Researcher: The target is a DUF4315 family protein from Veillonella: MARPQTMASLEAKEELTLKQIQELEEKLRAKKAQLKKVQTQTLTASNKKFKEYGLDLKNAALAVGIAETIATLIKEGTTSIEEIEAMGSTVLQKEREAAAINTAASTEEHE

The starting design is a 79-residue minibinder: PSEAEQRALLDRLVAVAERAIREAEAAPTPSLDQLVGLIVSLVKLIGFHASSTSPELKERAMDVLRRLFKAYREAKRRA

Here is the predicted structure of the unmutated complex.
Amino acid sequence: MARPQTMASLEAKEELTLKQIQELEEKLRAKKAQLKKVQTQTLTASNKKFKEYGLDLKNAALAVGIAETIATLIKEGTTSIEEIEAMGSTVLQKEREAAAINTAASTEEHE
Amino acid sequence: PSEAEQRALLDRLVAVAERAIREAEAAPTPSLDQLVGLIVSLVKLIGFHASSTSPELKERAMDVLRRLFKAYREAKRRA
């Protein structure tokens, strides 16, 4: 036979549930902060790459000029986001492979 | 640098790019790295001088850039 729940028991369940919601909200807030940190680190690494090519995006005229140039080429069909991304991925892969080789060579020399 | 010096640099870069395009079209295994480097150099030059470069020179640089992307696509397809 099922027993009816008391008002005190229902109040305790409500309080526990509210506490658990608060804990989930805190965890969500922490995860959002962590995501923002990762996004900032990614942006910083991307800006370093732009500087290596001499494309300082803090120069607003340069940044707008580059964006307009690329947007024009995409709009007219000369290139695409996919092609530009593939080009960049190839460069990044070659840099990772070069870094791995140099690290291995340096380790052997220091032995 | 002066406007005349900027035009001379752009003229030289465009001439180098036009030669590299002809060489890439003739070569059985063209260099993708060379084509990418020229694309980046032209995008930088056009962007840097967007407000101060004559429309004629800018359009010439844009035309070479269009040809570089075409050459890159063809070379990548063959590789």
């Amino acid at each position: 036979m099922a027993r009816p729940q008391t008002m005190a028991s229902l109040e305790a369940k409500e309080e526990l549930t509210l506490k658990q919601i608060q804990e989930l909200e805190e965890k969500l807030r922490a995860k959002k902060a962590q995501l923002k940190k990762v996004q900032t680190q990614t942006l910083t690494a991307s800006n370093k790459k732009f500087k290596e090519y001499g494309l300082d995006l803090k120069n607003a005229a340069l940044a707008v000029g580059i964006a307009e140039t690329i947007a024009t080429l995409i709009k007219e069909g000369t290139t695409s986001i996919e092609e530009i991304e593939a080009m960049g991925s190839t460069v990044l892969q070659k840099e990772r492979e070069a870094a791995a080789i140099n690290t291995a060579a340096s380790t052997e020399e220091h032995e | 640098p002066s406007e005349a010096e900027q035009r001379a640099l752009l003229d030289r870069l465009v001439a180098v790019a036009e030669r590299a395009i002809r060489e890439a079209e003739a070569a059985p295994t063209p260099s993708l790295d060379q084509l990418v480097g020229l694309i980046v150099s032209l995008v930088k030059l056009i962007g840097f001088h967007a407000s101060s470069t004559s429309p004629e020179l800018k359009e010439r640089a844009m035309d070479v850039l269009r040809r570089l992307f075409k050459a890159y696509r063809e070379a990548k397809r063959r590789a």

How does it sit?

Modeller: No binder here has been made or tested; structures and outcomes alike are predictions. The binder's second helix lays Val36, Val40, Val43 and Lys44 against target Met87, Tyr53, Ile66 and Leu55, respectively. Its third helix covers target Leu73 and Met87. Binder Asp33, Arg66 and Arg73 form salt bridges with target Lys94, Glu76 and Glu83.

Researcher: Binder Val36 and Leu65 rest on target Met87 and Leu73. Would you expect Val36 to Leu with Leu65 to His to help engagement?

Modeller: No, it should hinder it badly. No reliable pose emerges. Polar histidine may suit the leucine contact poorly, though either substitution could be responsible.

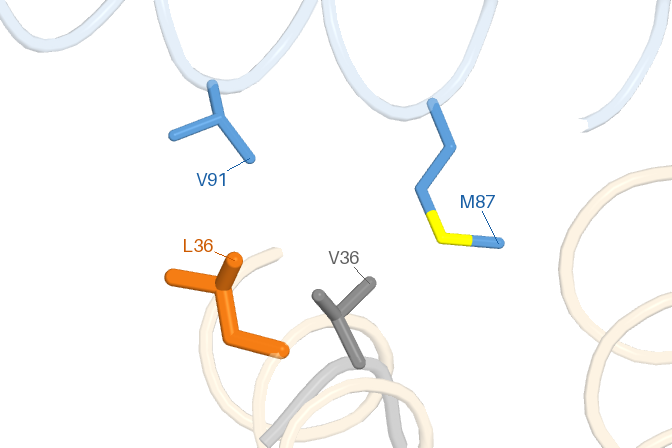
Val36 to Leu, overlaid on the earlier pose near target Met87 and Val91, with the old side chain gray, the new orange and target residues blue. Throughout, dashed lines are the polar contacts of just the one model drawn; only those that persist from model to model count as bonds in the text.

Researcher: Gln6, in the first helix, has no stable partner, and Tyr72, in the third, meets target Met87. Could Gln6 to Ala with Tyr72 to Trp tighten the hold?

Modeller: Yes, a tighter hold is predicted. Trp72 spans target Glu83, Ala86 and Met87, and binder Lys76 gains a hydrogen bond to target Thr90. Ala6 makes no lasting contact, so the larger ring is the likelier cause, though untested alone. This becomes the working design.

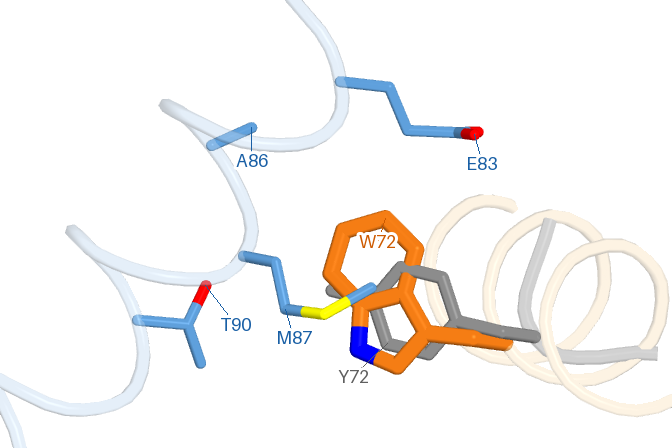
Tyr72 to Trp beside target Glu83, Ala86, Met87 and Thr90.

Researcher: Val36, Ile39 and Phe69 all touch target Met87. Do Val36 to Trp, Ile39 to Arg and Phe69 to Gln improve recognition?

Modeller: No, predicted recognition worsens sharply. The pose shifts, Trp36 meets target Val91 and Lys94, and Arg39 lies against Met87 and Val91. Gln69 hydrogen-bonds to target Thr79 and Glu83 but leaves Leu73 and Met87. Those bonds probably cannot repay the lost nonpolar packing.

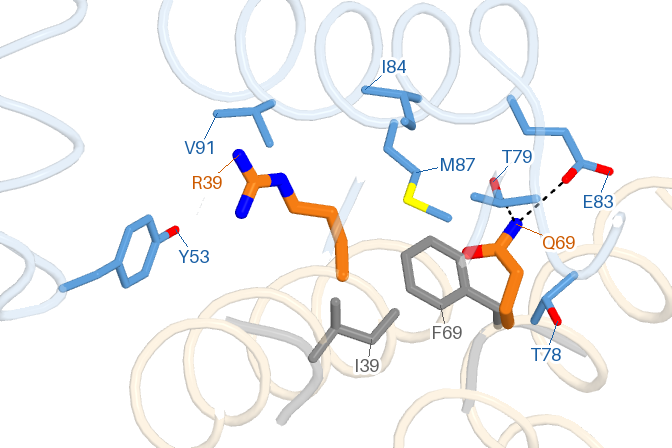
Phe69 to Gln and Ile39 to Arg, with target Thr79, Glu83, Met87 and Val91.

Researcher: Both third-helix arginines have salt bridges, and Trp72 covers target Ala86 and Met87. Briefly: Arg66 to His, Trp72 to Met, Arg73 to Tyr, and binding?

Modeller: Greatly impaired in the prediction, with no dependable pose. Losing both positive charges and the broad ring plausibly removes too much anchoring.

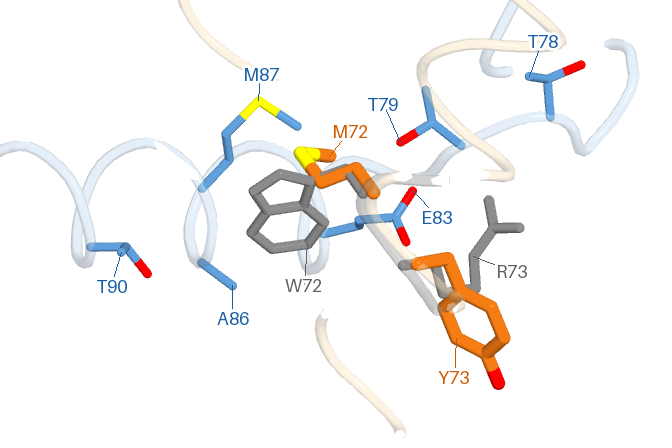
Arg73 to Tyr and Trp72 to Met, overlaid on the earlier pose near target Thr78, Glu83 and Met87.

Researcher: Gln34 has no regular partner, Val40 touches target Tyr53, and Lys76 bonds to target Thr90. Would Gln34 to Glu, Val40 to Asp and Lys76 to Arg hurt the grip?

Modeller: Yes, they should weaken it. In a shifted pose, Glu34 pairs with target Lys36, but Asp40 finds no partner and Arg76 only grazes target Ala86. Giving up the Tyr53 contact may be the cost.

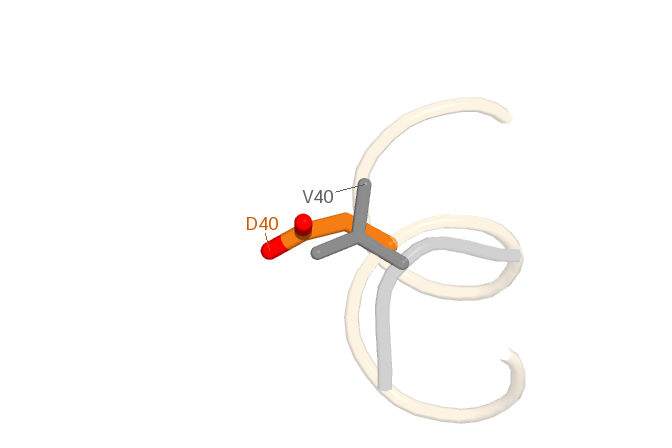
Val40 to Asp, with the old binder overlaid on the new pose.

Researcher: Val36 touches target Met87 and Val91, Phe69 covers Leu73 and Met87, and Arg73 pairs with Glu83. I'm worried Val36 to Ser, Phe69 to Arg and Arg73 to Lys might wreck binding. Should I be?

Modeller: Yes, binding is predicted to worsen greatly. No convincing pose remains, perhaps because polar groups replace the nonpolar cover over Met87.

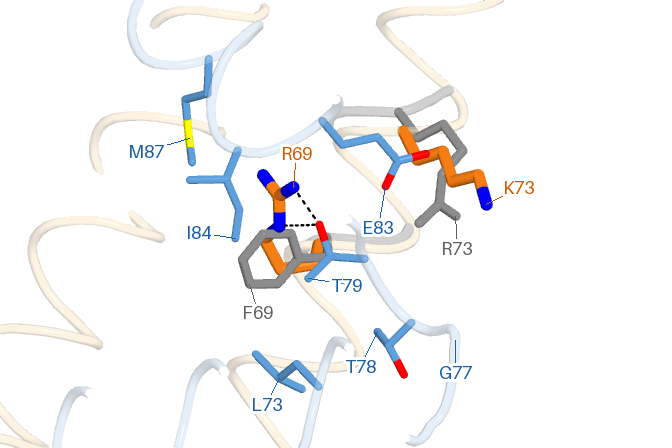
Phe69 to Arg and Arg73 to Lys near target Leu73, Thr78, Glu83 and Met87.

Researcher: Would you expect just Val40 to Asp and Lys76 to Arg, at the contacts with target Tyr53 and Thr90, to help?

Modeller: No, they should hinder engagement. The pose moves, leaving Asp40 brushing target Asn47 and Arg76 brushing Ala86. Evidently the decline doesn't require Glu34.

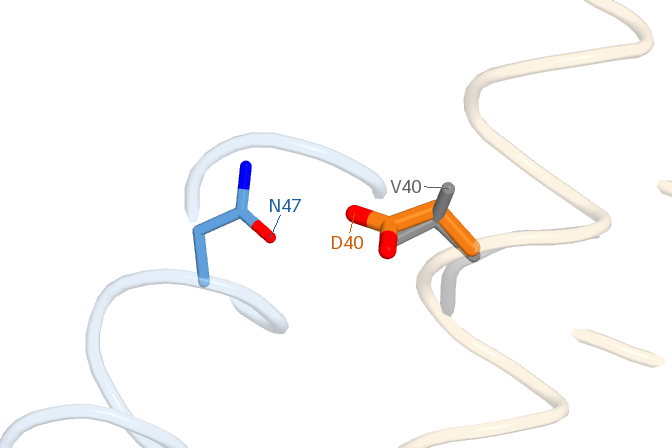
Val40 to Asp near target Asn47, with the old binder overlaid on the new pose.

Researcher: Pro1, at the tip, has no stable contact. Could Pro1 to Met tighten the hold alongside Lys76 to Arg, at the bond to target Thr90?

Modeller: No, the predicted hold stays similar, and the working design stands. Met1 stays unengaged and Arg76 loses the bond. That bond seems dispensable, which points to Asp40 in those earlier mutants.

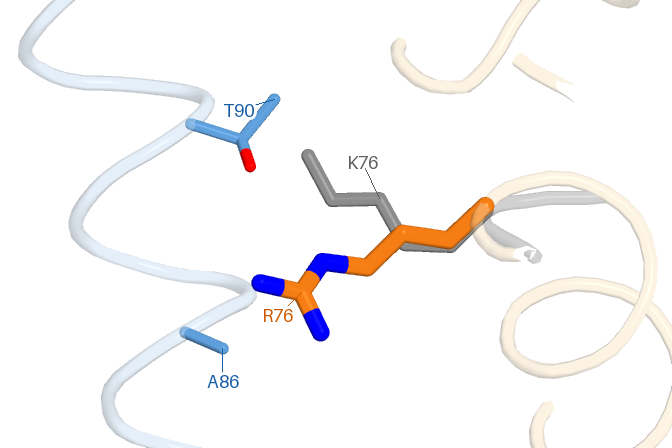
Lys76 to Arg beside target Ala86 and Thr90.

Researcher: Val36 meets target Met87 and Val91, second-helix Phe48 skims Leu62, and Arg73 holds Glu83 and the Thr78 backbone. Do Val36 to Ala, Phe48 to Met and Arg73 to Lys improve recognition?

Modeller: No, computed recognition is much worse. Met48 still skims Leu62, but Ala36 loses Val91, and Lys73 keeps the salt bridge without the backbone bond. Valine's bulk and arginine's branched tip may both matter.

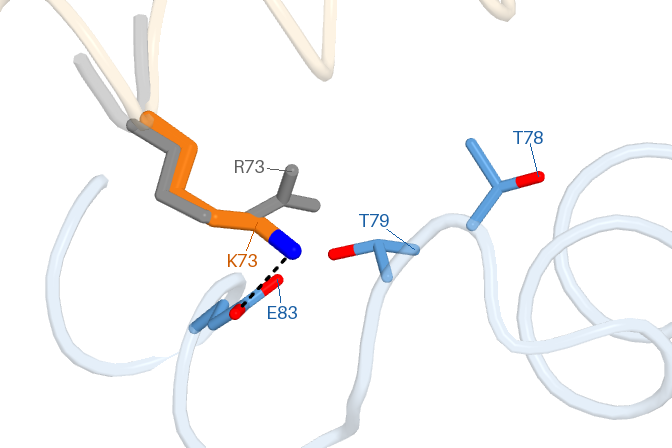
Arg73 to Lys beside target Thr78, Thr79 and Glu83.

Researcher: Val40 sits on target Tyr53, and the arginines pair with Glu76 and Glu83. Briefly: Val40 to Met, Arg66 to His, Arg73 to His, and binding?

Modeller: Severely impaired, by prediction, with no trustworthy pose. Histidine, shorter and mostly neutral, probably cannot sustain those salt bridges.

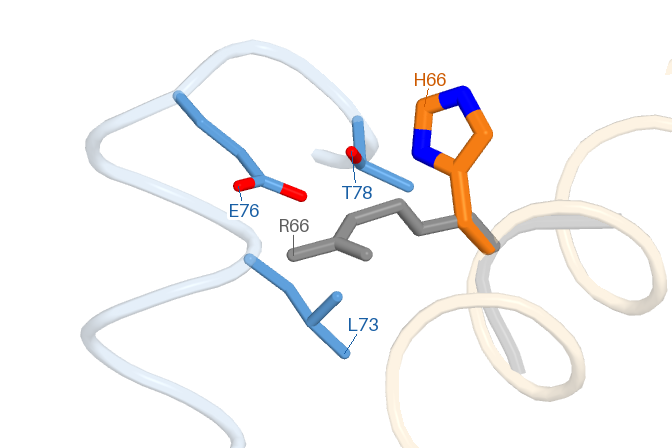
Arg66 to His, overlaid on the earlier pose near target Leu73, Glu76 and Thr78.

Researcher: Loop residue Thr29 has no steady partner, while Val40 and Lys44 touch target Tyr53 and Leu55. Would Thr29 to Pro, Val40 to Asp and Lys44 to Leu hurt the grip?

Modeller: No, they should improve it greatly. The binder resettles, with Asp40 hydrogen-bonding to Tyr53 and Leu44 packing against it. Binder Leu32 gains target Gln93 and Lys94, and Leu35 gains Thr90. Pro29 remains unengaged but might stiffen the loop. Aspartate seems to suit position 40 when its neighbours let it reach Tyr53, though no substitution earns sole credit. All three enter the working design.

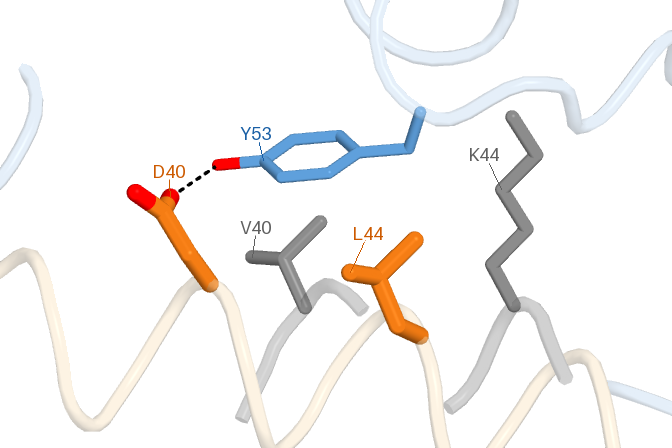
Lys44 to Leu and Val40 to Asp at target Tyr53, with the old binder overlaid on the new pose.

Researcher: Second-helix Gly47 lies near target Leu55 and Leu62, and Trp72 spans Glu83, Ala86 and Met87. Should I worry about Gly47 to Ile with Trp72 to Phe?

Modeller: Yes, binding is predicted to worsen. Ile47 reaches Leu55, but Phe72 keeps only Met87, again suggesting that tryptophan's breadth matters.

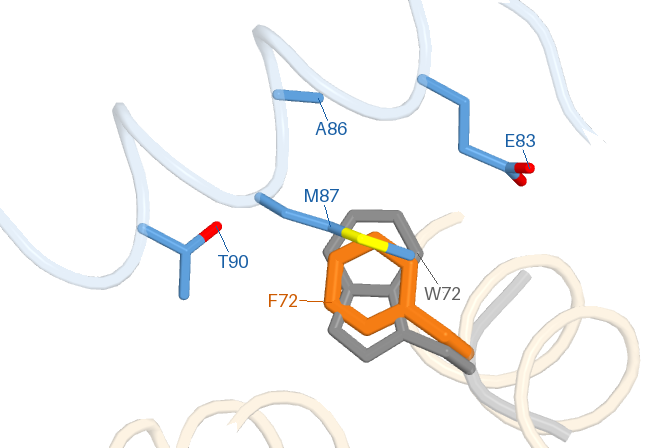
Trp72 to Phe beside target Glu83, Ala86, Met87 and Thr90.

Researcher: Val43 now touches target Tyr53, Gly47 skims Leu55, and Arg73 holds Thr78 and Glu83. Would you expect Val43 to Asp, Gly47 to Leu and Arg73 to Leu to help?

Modeller: No, they should hinder engagement severely. The binder docks differently, with Asp43 pairing with target Lys13, Leu73 grazing target Glu14, and Leu47 unpartnered. Losing a nonpolar contact and a charged anchor probably undoes the original fit.

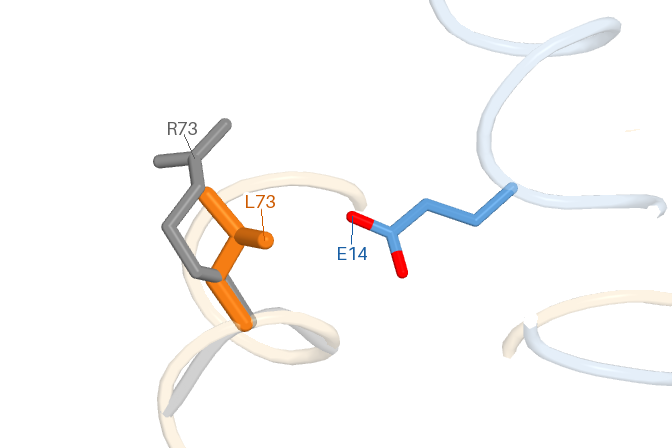
Arg73 to Leu near target Glu14, with the old binder overlaid on the new pose.

Researcher: Ile39, Leu42 and Phe69 surround target Met87. Could Ile39 to Val, Leu42 to Glu and Phe69 to Gln tighten the hold?

Modeller: No, a far looser hold is predicted, without a credible pose. Burying charged and polar groups against methionine is likely costly.

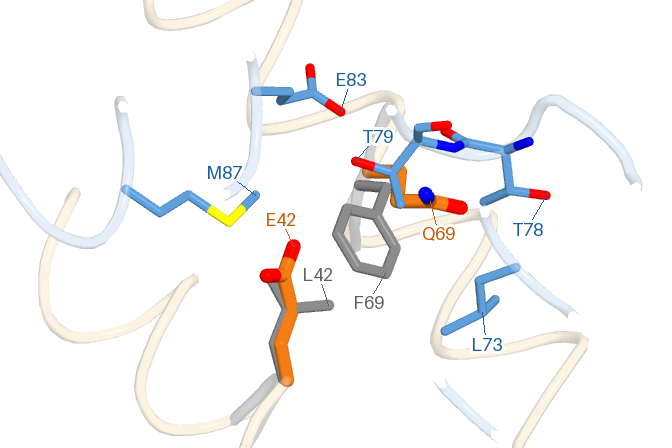
Phe69 to Gln and Leu42 to Glu, overlaid on the earlier pose near target Leu73, Thr79 and Met87.

Researcher: Ile39 touches target Met87, Thr90 and Val91, and Val43 touches Tyr53. Do Ile39 to Leu and Val43 to Phe improve recognition?

Modeller: No, modelled recognition worsens. Phe43 adds target Phe50, but Leu39 keeps only Met87, and binder Val36 loses Thr90 and Val91. Shape seems to matter even among nonpolar residues.

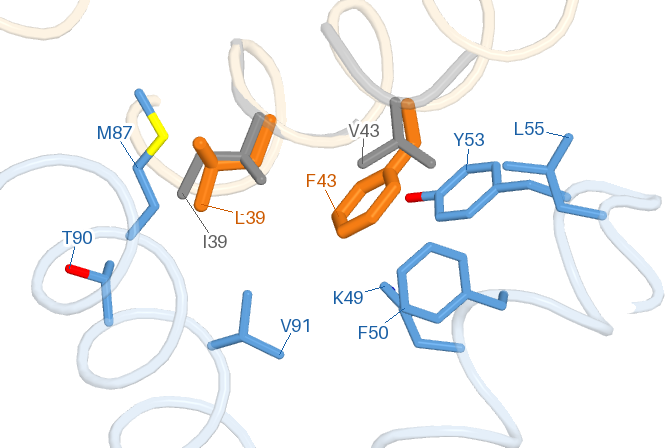
Ile39 to Leu and Val43 to Phe, with target Phe50, Tyr53, Met87, Thr90 and Val91.

Researcher: Along the second helix, Asp40 and His49 hydrogen-bond to target Tyr53 and Thr69, while Ala50 rests on Gly65 and Ile66. Briefly: Asp40 to Leu, His49 to Arg, Ala50 to Gln, and binding?

Modeller: Heavily impaired in the prediction, with no reliable pose. Both bonds are presumably lost, and glutamine may crowd Gly65.

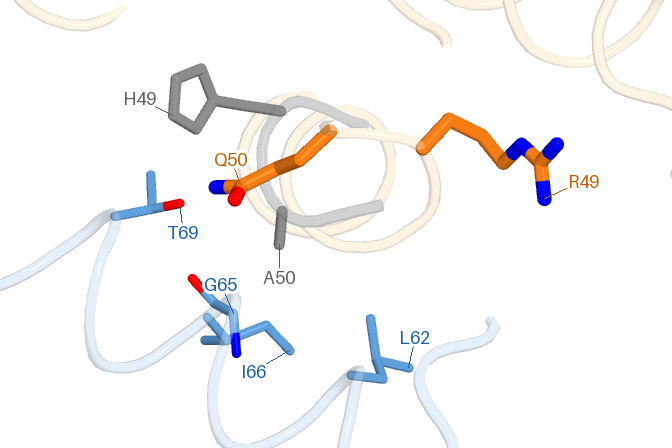
Ala50 to Gln and His49 to Arg, overlaid on the earlier pose near target Gly65, Ile66 and Thr69.

Researcher: Which design comes out best?

Modeller: The one combining Gln6 to Ala, Thr29 to Pro, Val40 to Asp, Lys44 to Leu and Tyr72 to Trp, predicted to bind far better than the start: PSEAEARALLDRLVAVAERAIREAEAAPPPSLDQLVGLIDSLVLLIGFHASSTSPELKERAMDVLRRLFKAWREAKRRA

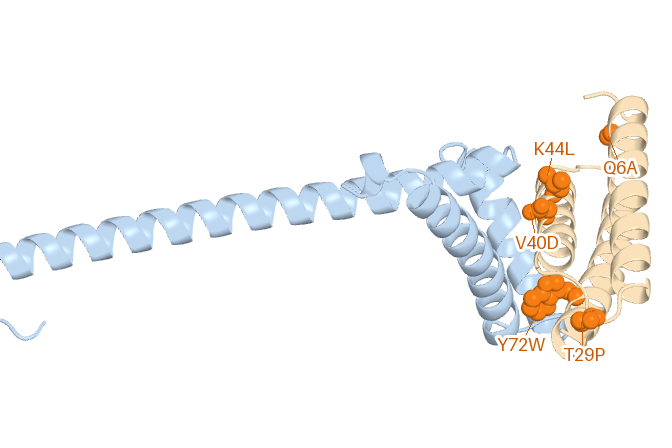
The final complex, with the target pale blue, the binder pale orange and the changed side chains as orange spheres.

Researcher: What does this target want?

Modeller: The predictions favor nonpolar cover over target Leu73, Met87 and Val91, supplied by binder Val36, Ile39, Leu42, Leu65, Phe69 and a broad Trp72. They favor arginines at binder positions 66 and 73, facing target Glu76, Glu83 and the Thr78 backbone. Target Tyr53 suits binder Asp40 together with Val43 and Leu44, while His49 and a small Ala50 fit near target Thr69 and Gly65.

They disfavor polar groups in the Met87 patch, replacing the arginines, shrinking Trp72, and an Asp40 left without its partner. Since the substitutions come in groups, these are inferences about individual positions.